Design review of an antibody Fv against a DUF2513 domain

This site on the DUF2513 domain-containing protein from Coriobacteriia posed a problem of mixed chemistry. Its largely helical surface set small alanines and branched hydrophobic side chains among polar and charged groups, so a binder had to cover nonpolar surface without burying a charge unpartnered. Every structure and every judgment of binding here was computed, not measured.

Target sequence: MKRDLDLVRAILITAENADGPIGDAVLAAIEPNARKAAYHLELMQAHGLIRADVKYDGLNRTPCMMELTSVTWEGYDYLDAIRSPKVWEKAKASMLGALGEVSLSLAKETSLMVARRLIEQQLS

Starting Fv: VH: QVQLQESGGGLVNLGGSMTLSCVASGFTSNQYIMSWVRQTPEKTLELVAAINPFLDKIYYPDTLKGRVTISRDNAKKTLYLQMSSLNFEDTALYYCARHNIFRQDEVYWGQGTTVTVSS VL: DIELTQSPPSLPVSLGDQVSISCRSSQSLRVSNNVNLLHWYLQKPGQSPKLVIYKASDRASGVPDRFSGSGSGTDFTLKISRVAAEDLGLYFCSQVLKQPTTFGSGTKLEIK

A model of the two together, with the target as the first chain:
């Protein structure tokens, strides 16, 4: 299963708009494929972006409970760079053009560079 | 208090175009899924369009794709539905709806505006 | 699209009757052990739809306990244990798992 950086962004946006933890019903509104949603929660937690709890049934194929409890400081730092749809779409296009793929390791920095250019355009 | 009020319905000729409006009060629309749902004369409910702000995505049924457009103006707190190439099957009562993904029991529907397609 | 098959289309009743309405989904609506993304609406004459049951079994605010929802996966039931006059109208099931959101064809609950 490939990392979907648009899904990572959508999960973070959803989490910052919540009054507390978000569970299965909320996550399904973002990604109805429960396996894909669970996979990304585990990746995002392992990467230090969020705190989450994911439980699987006996075969470990089907998530039976998912809860995102909080966004970490690092998660907010990442989200701050990529929140703007205009910035995010330009950052993705730049990475695809230069690298042939969207890179998580460059996503924050590329997005900050795009944001700087847009601000400079407004000031001119 | 949440209120949704649709307008812009009426009689329209076959093949014509129409824009519906939904004025929203008592909330900020960027935290909700907003949609247009229509009820046919046979009382069937059908989604016409939806905006999910968390995905930055707009959804249309395949049967309506290409001739309907949903948009919003956050400053005016207004949701729009533009329809073109209208046919008799578009005759319906059109509702604006708001869905809270964080509280599944929070679903609000407007009162609806009627569109009638005639020849 | 996820199709919802609702039955019966019409349900003539006497006040105080117990009734059941069925909704069957073409795909599973289950997202976890206890969460199924199916809602039930009541539309009274001249009014917009109002939520009665959400997530298959949870009653919406202000809905009396004579309403209950059950089912999981593809098969769902709305039950009214003692039908009152204010319960008459048109009932819809709706799935909110996948866009486009879809609705059952409706069940008209009316006096015999």
């Amino acid at each position: 299963m490939k990392r979907d950086l648009d899904l990572v962004r959508a999960i973070l946006i959803t989490a910052e708009n919540a009054d507390g933890p978000i569970g299965d019903a909320v996550l399904a509104a973002i990604e109805p494929n429960a396996r894909k949603a669970a996979y990304h929660l585990e990746l995002m937690q392992a990467h230090g972006l969020i705190r989450a709890d994911v439980k699987y049934d006996g075969l470990n194929r089907t998530p039976c409970m998912m809860e995102l409890t909080s966004v970490t400081w690092e998660g907010y730092d990442y989200l701050d760079a990529i929140r703007s749809p205009k910035v995010w779409e330009k950052a993705k296009a730049s990475m695809l053009g230069a690298l042939g793929e969207v890179s998580l390791s460059l996503a924050k920095e590329t997005s900050l560079m795009v944001a700087r250019r847009l601000i400079e355009q407004q000031l001119s | 208090q949440v209120q949704l009020q649709e307008s812009g319905g009426g009689l329209v000729n076959l093949g014509g175009s129409m824009t519906l409006s939904c004025v929203a009060s008592g909330f900020t629309s960027n935290q909700y899924i907003m949609s247009w749902v229509r009820q046919t004369p046979e009382k069937t409910l059908e989604l016409v369009a939806a905006i999910n702000p968390f995905l930055d995505k707009i959804y249309y049924p395949d049967t309506l794709k290409g001739r309907v457009t949903i948009s919003r103006d956050n400053a005016k707190k207004t949701l729009y539905l533009q329809m073109s190439s209208l046919n008799f099957e578009d005759t319906a009562l059109y509702y604006c709806a708001r869905h809270n993904i964080f509280r599944q029991d929070e679903v609000y529907w407007g009162q609806g505006t009627t569109v009638t397609v005639s020849s | 699209d996820i199709e919802l098959t609702q039955s019966p289309p019409s349900l003539p009743v006497s006040l105080g009757d117990q009734v059941s309405i069925s909704c069957r989904s073409s795909q599973s609506l289950r997202v976890s052990n206890n969460v199924n993304l199916l809602h039930w609406y009541l539309q009274k004459p001249g009014q917009s739809p109002k939520l009665v049951i959400y997530k298959a079994s949870d009653r919406a605010s202000g809905v009396p306990d004579r309403f209950s929802g059950s089912g999981s996966g593809t098969d769902f039931t709305l039950k009214i244990s003692r039908v009152a006059a204010e319960d008459l109208g048109l009932y819809f099931c709706s799935q909110v798992l996948k866009q486009p959101t879809t609705f059952g064809s409706g069940t008209k609950l009316e006096i015999k």

HC and LC mark the binder's heavy and light chains, and residues without either label belong to the target. Numbering is sequential along each chain rather than by an antibody scheme. Each step was compared with the incumbent, the best design up to that point, beginning with the starting Fv.

Step 1. HC Phe54Asn + HC Leu55Trp was predicted to diminish binding sharply and was dropped. In CDR-H2, HC Phe54 had rested on Thr14 and Asn17, and HC Leu55 on Ile30. The variant could not be placed reliably, so its contacts were unknown. Lost nonpolar cover at the first position or crowding at the second could have been responsible.

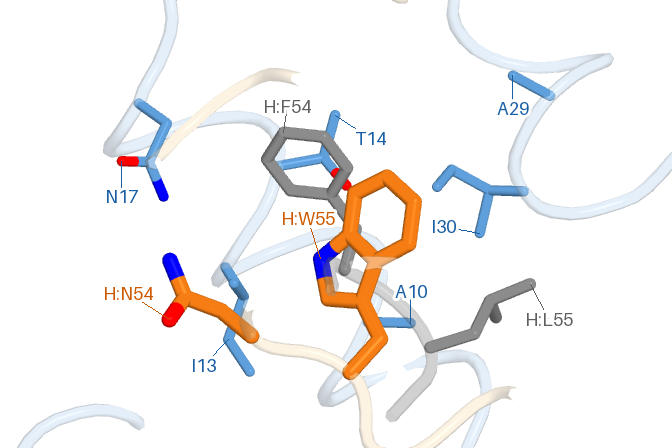
HC Phe54Asn + HC Leu55Trp laid onto the incumbent's pose near Thr14, Asn17 and Ile30, with old side chains gray, new ones orange and target residues blue. These views use one predicted model apiece and draw its polar contacts as dashes; a bond that most other predictions lack is treated as absent in the text.

Step 2. With HC Gln104Ile + LC Ser32Asp, predicted affinity decreased steeply, and the incumbent stayed. HC Gln104 in CDR-H3 had only grazed Ala25 and Val26, while LC Ser32 in CDR-L1 had hydrogen-bonded to Asp24. No dependable complex emerged. Repulsion between the new carboxylate and Asp24 was a plausible cause, although the HC change may have contributed.

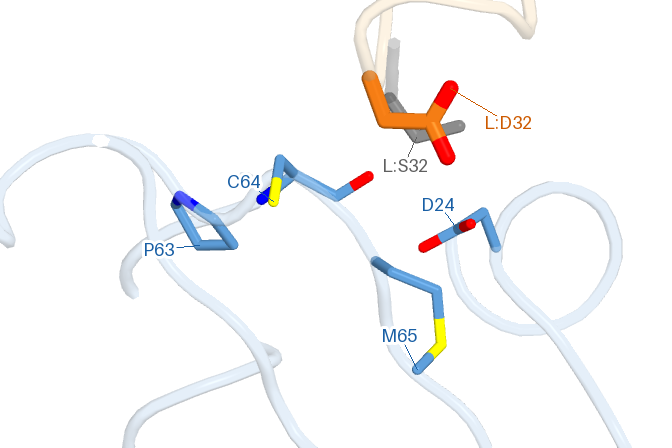
LC Ser32Asp laid onto the incumbent's pose near Asp24 and Cys64.

Step 3. HC Ile101Val + LC Asn33Tyr was predicted to diminish binding and was not kept. HC Ile101 in CDR-H3 had covered Val26 and Ala29, whereas the shorter valine only brushed Val26. LC Tyr33 kept the main-chain hydrogen bond to Cys64 and added packing there, and HC Leu55 shifted from Ile30 to Ala10. Thinner cover of the helix may have outweighed the tyrosine's new contact.

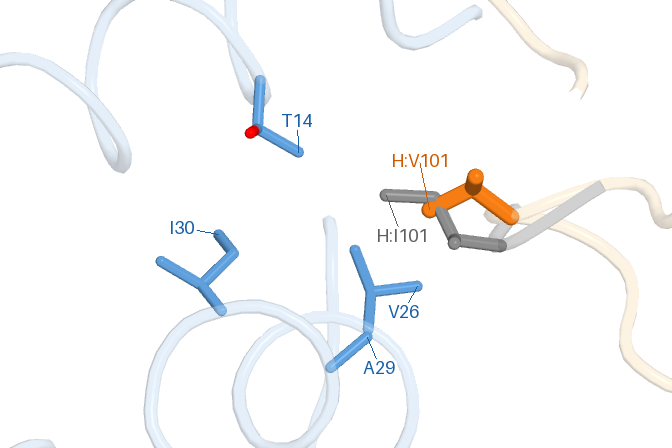
HC Ile101Val beside Val26, Ala29 and Ile30.

Step 4. Predicted affinity decreased greatly with HC Phe54Glu + HC Asp56Gly + HC Phe102Leu + LC Asn33Phe, and the set was discarded. It removed the salt bridge from HC Asp56 to Arg9, along with the HC Phe54 ring and the HC Phe102 ring, which had spanned Thr14, Asn17, Ala18, Ile22 and Val26. With no trustworthy binding mode, the loss could not be assigned to any one change.

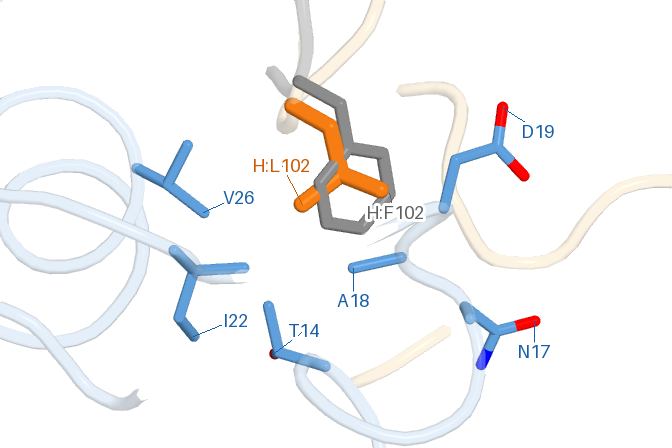
HC Phe102Leu laid onto the incumbent's pose among Thr14, Asn17, Ala18, Ile22 and Val26.

Step 5. HC Gln104Pro + LC Asn33Asp brought a large decrease in predicted affinity and was rejected. HC Gln104 had made little contact, and LC Asn33 had bonded to Cys64 through its backbone. The variant's position on the target was uncertain. Proline may have distorted CDR-H3, or added negative charge may have suited CDR-L1 poorly, given that loop's closeness to Asp24.

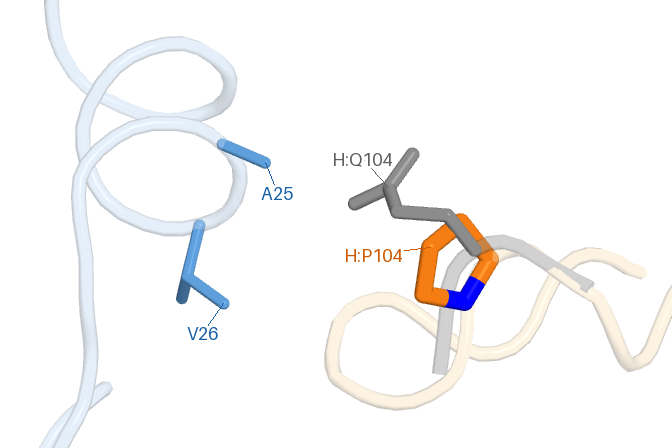
HC Gln104Pro laid onto the incumbent's pose near Ala25 and Val26.

Step 6. HC Phe54Glu + HC Asp56Gly was predicted to diminish binding severely, leaving the incumbent in place. Again no reliable complex formed, so this pair from step 4 was damaging even without the other changes. It put a charge where a ring had covered Thr14 and Asn17, and removed the side chain that paired with Arg9 and touched Pro85. Either could have caused the loss.

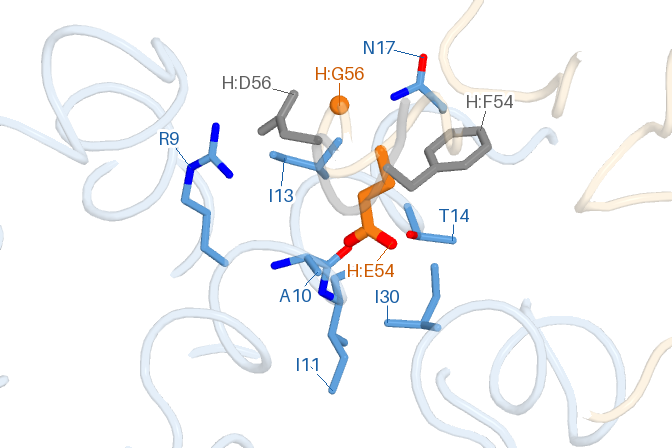
HC Phe54Glu + HC Asp56Gly laid onto the incumbent's pose near Arg9, Thr14 and Asn17.

Step 7. For HC Phe54Tyr + HC Ile101Tyr, predicted affinity decreased sharply, and neither change was retained. The model found no convincing placement. A tyrosine may have been too bulky for the spot HC Ile101 occupied against Val26 and Ala29, or the added hydroxyl on HC Tyr54 may have lacked room or a partner.

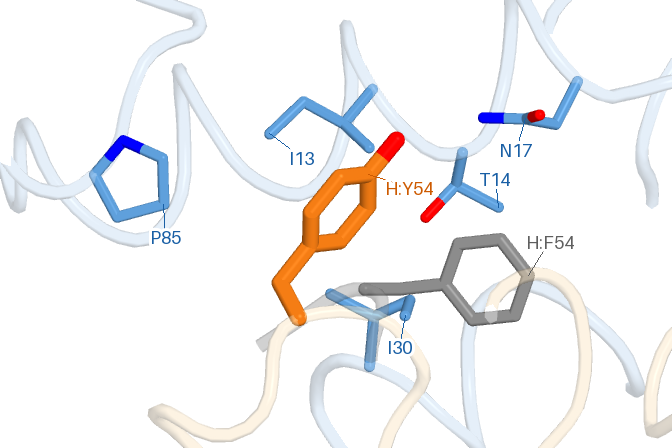
HC Phe54Tyr laid onto the incumbent's pose near Thr14, Asn17 and Ile30.

Step 8. HC Leu55Ile + LC Thr101Ser was predicted to boost binding, and the variant became the incumbent. HC Ile55 lay against Ile30, as the leucine had, and LC position 101 in CDR-L3 made no lasting target contact before or after. The contacts did not explain the gain.

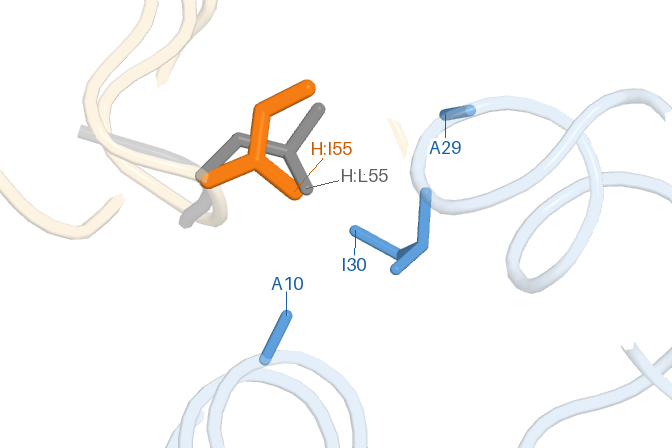
HC Leu55Ile beside Ala10, Ala29 and Ile30.

Step 9. With LC Val31Phe + LC Lys98Tyr, predicted affinity increased, and both changes were carried forward. LC Val31 in CDR-L1 had touched Asp24 and Ala28, and the phenylalanine kept these while extending to Leu27, Pro32, Ala34 and Met66. LC Tyr98 in CDR-L3 settled on Pro32, which the lysine had only skimmed. Both rings plausibly helped by covering nonpolar surface, although LC Leu37 lost its contact with Ala25.

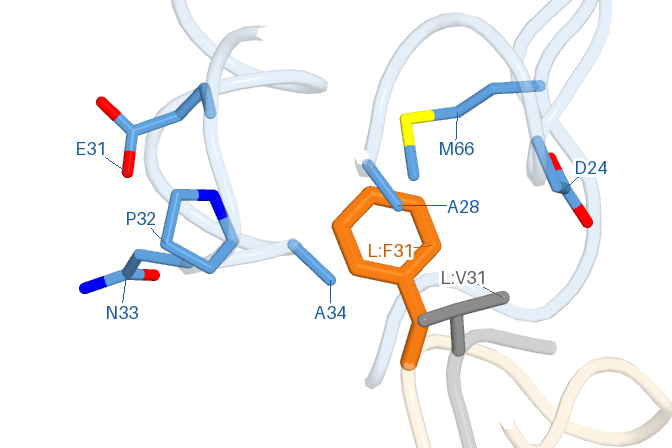
LC Val31Phe among Asp24, Ala28, Pro32, Ala34 and Met66.

Step 10. HC Phe102Leu + LC Phe31Val was predicted to diminish binding greatly and was set aside. HC Leu102 held Asn17, Ala18 and Val26 but no longer reached Thr14 or Ile22, and LC Val31 retreated to Asp24 and Ala28. The hydrogen bond from HC Asn52 to the Ala29 backbone also disappeared. The smaller side chains apparently left both patches underfilled, though their shares of the loss were not separable.

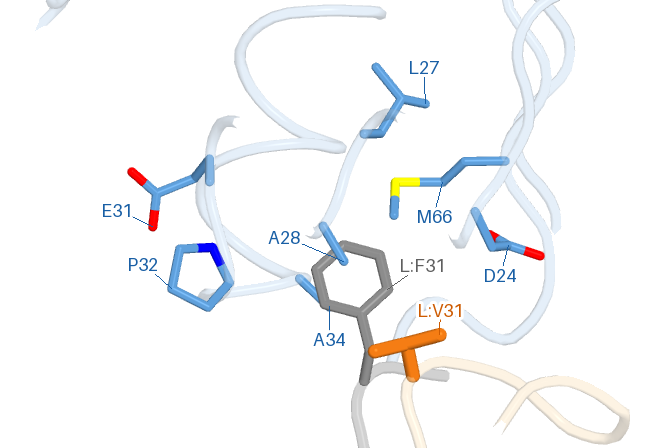
LC Phe31Val near Asp24, Leu27, Ala28, Pro32, Ala34 and Met66.

Step 11. HC Ile101Leu + LC Ser32Ile left predicted affinity about level, so the incumbent stood. LC Ile32 gave up the hydrogen bond to Asp24 but added packing along Pro63, Cys64, Met65 and Met66. HC Leu101 kept Val26 and lost Ala29, and the HC Asn52 hydrogen bond went too. Gains and losses may have cancelled, which suggested that the serine's hydrogen bond was replaceable.

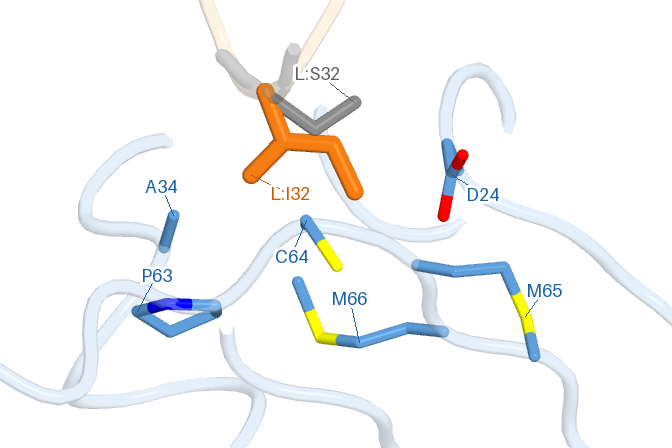
LC Ser32Ile beside Asp24, Pro63, Cys64, Met65 and Met66.

Step 12. A steep decrease in predicted affinity followed HC Asn52Arg + LC Phe31Leu + LC Leu37Lys + LC Leu97Trp, and none was kept. The variant had no credible docked position. Long cationic side chains had replaced HC Asn52 by Ala29 and LC Leu37 by Ala28, where the alanines offered no countercharge. Losing the LC Phe31 ring or crowding Pro32 with tryptophan could also have mattered.

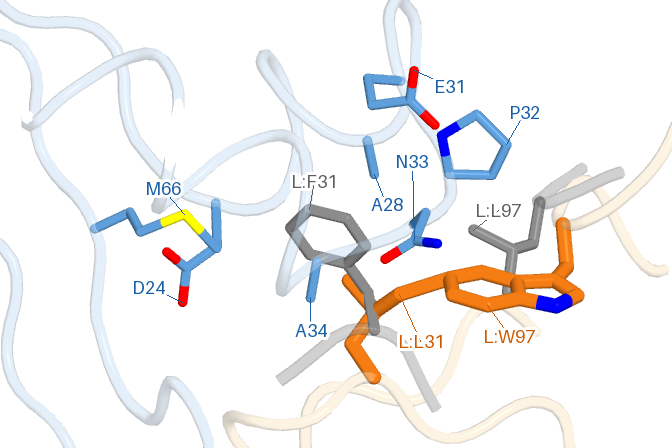
LC Phe31Leu + LC Leu97Trp laid onto the incumbent's pose near Asp24, Ala28, Pro32 and Met66.

Step 13. LC Phe31Leu + LC Leu97Ile was predicted to diminish binding, and the incumbent remained. LC Leu31 touched Asp24, Ala25 and Ala28 but missed Leu27, Pro32, Ala34 and Met66. LC Ile97 only brushed Ala28 and Pro32, whereas the leucine had sat firmly on Pro32. Both changes preserved hydrophobic character, so reach and shape seemed to be what mattered.

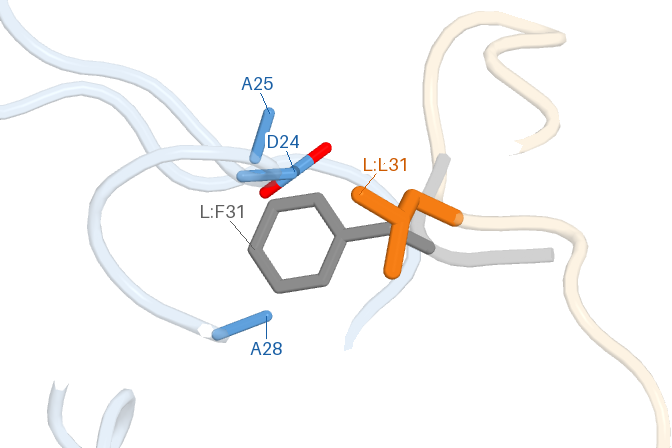
LC Phe31Leu near Asp24, Ala25 and Ala28, with the incumbent laid onto the new pose.

Step 14. Predicted affinity increased with HC Asn30Lys + HC Gln31Lys + HC Phe102Tyr + LC Lys55Arg, which became the incumbent. In CDR-H1, HC Lys31 exchanged the glutamine's packing on Asn17 for a salt bridge to Asp19, while HC Lys30 newly met Asn17. HC Tyr102 kept all the phenylalanine's contacts and added a hydrogen bond to the Thr14 backbone. LC Arg55 in CDR-L2 lay more fully on Ala25, whose backbone gained a hydrogen bond from HC Gln104. Adding polar partners around preserved packing probably helped, but no change was tested alone.

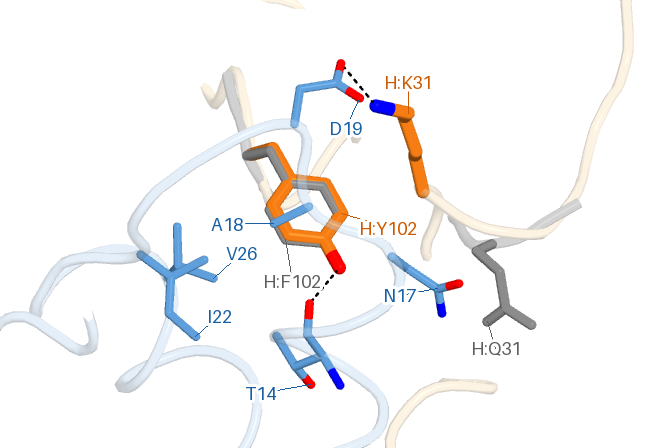
HC Gln31Lys + HC Phe102Tyr near Thr14, Asn17, Asp19, Ile22 and Val26.

Step 15. HC Lys31Phe + HC Ile55Leu + HC Tyr102Leu + LC Val35Asn was predicted to diminish binding sharply and was not adopted. HC Phe31 lay on Thr14 and Asn17 but could not pair with Asp19. HC Leu102 retained only Asn17, and HC Leu55 lost the Ala10 contact that the isoleucine made in the incumbent. The Arg9 salt bridge and the hydrogen bonds to Ala25 and Ala29 also vanished. A new bond from LC Asn35 to the Asp24 backbone apparently could not compensate.

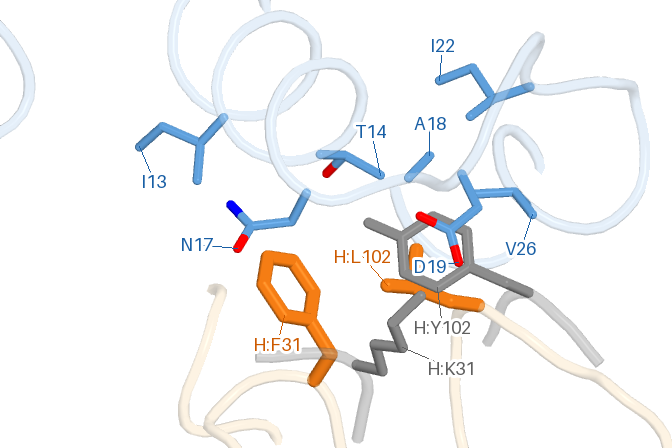
HC Lys31Phe + HC Tyr102Leu near Thr14, Asn17, Asp19, Ile22 and Val26.

Step 16. Under HC Phe54Leu + HC Ile55Leu + HC Gln104Leu + LC Phe31Val, predicted affinity decreased, and the incumbent held. HC Leu54 and HC Leu55 shifted from Ile30 toward Ile13, and the Arg9 salt bridge and HC Asn52 hydrogen bond were lost. HC Leu104 did not keep the glutamine's bond to Ala25, and LC Val31 again reached only Asp24 and Ala28. The loss was probably spread over several sites.

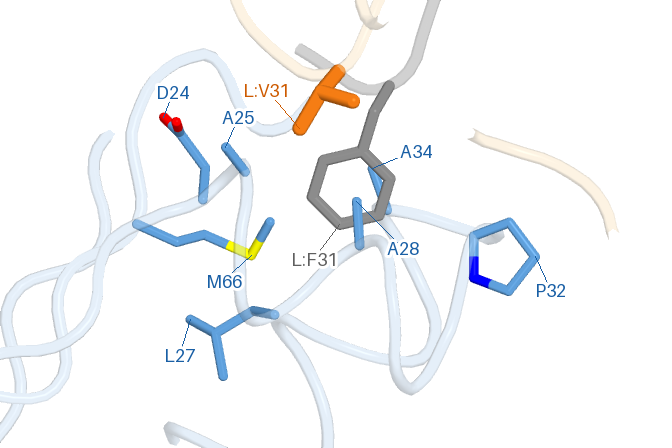
LC Phe31Val near Asp24, Leu27, Ala28, Pro32, Ala34 and Met66.

The best design overall came from step 14 and combined the changes of steps 8, 9 and 14. Its predicted affinity was far above that of the starting Fv, and its interface was modelled with confidence.

Final Fv: VH: QVQLQESGGGLVNLGGSMTLSCVASGFTSKKYIMSWVRQTPEKTLELVAAINPFIDKIYYPDTLKGRVTISRDNAKKTLYLQMSSLNFEDTALYYCARHNIYRQDEVYWGQGTTVTVSS VL: DIELTQSPPSLPVSLGDQVSISCRSSQSLRFSNNVNLLHWYLQKPGQSPKLVIYRASDRASGVPDRFSGSGSGTDFTLKISRVAAEDLGLYFCSQVLYQPSTFGSGTKLEIK

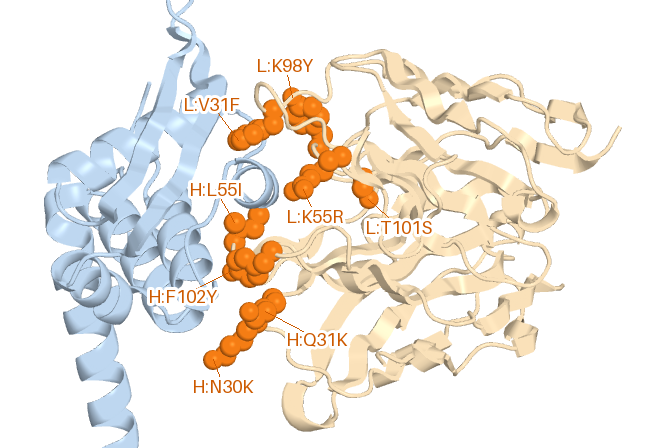
The whole final complex, with the target pale blue, the binder pale orange and side chains that differ from the start shown as orange spheres.

The predictions favored aromatic rings on two patches of this target: tyrosine at HC 102, spanning Thr14 to Val26, and phenylalanine at LC 31, reaching Leu27, Pro32, Ala34 and Met66. Nonpolar cover continued with HC Phe54 on Thr14 and Ile30, HC Ile55 on Ala10 and Ile30, HC Ile101 on Val26 and Ala29, and LC Leu97 and LC Tyr98 on Pro32. Around this packing, the favored design matched charges, HC Asp56 to Arg9 and HC Lys31 to Asp19, and bonded to the target backbone through HC Asn52, HC Tyr102 and HC Gln104. LC 32 appeared to accept either serine or isoleucine.

The predictions argued against smaller aliphatic side chains at HC 102 or LC 31, removal of the Arg9 partner, more polar residues at HC 54, acidic residues at LC 32 or LC 33, and substantially bulkier residues at HC 55 or HC 101. Because changes always came in groups, these preferences were inferences, best supported where they recurred, as at the two aromatic patches.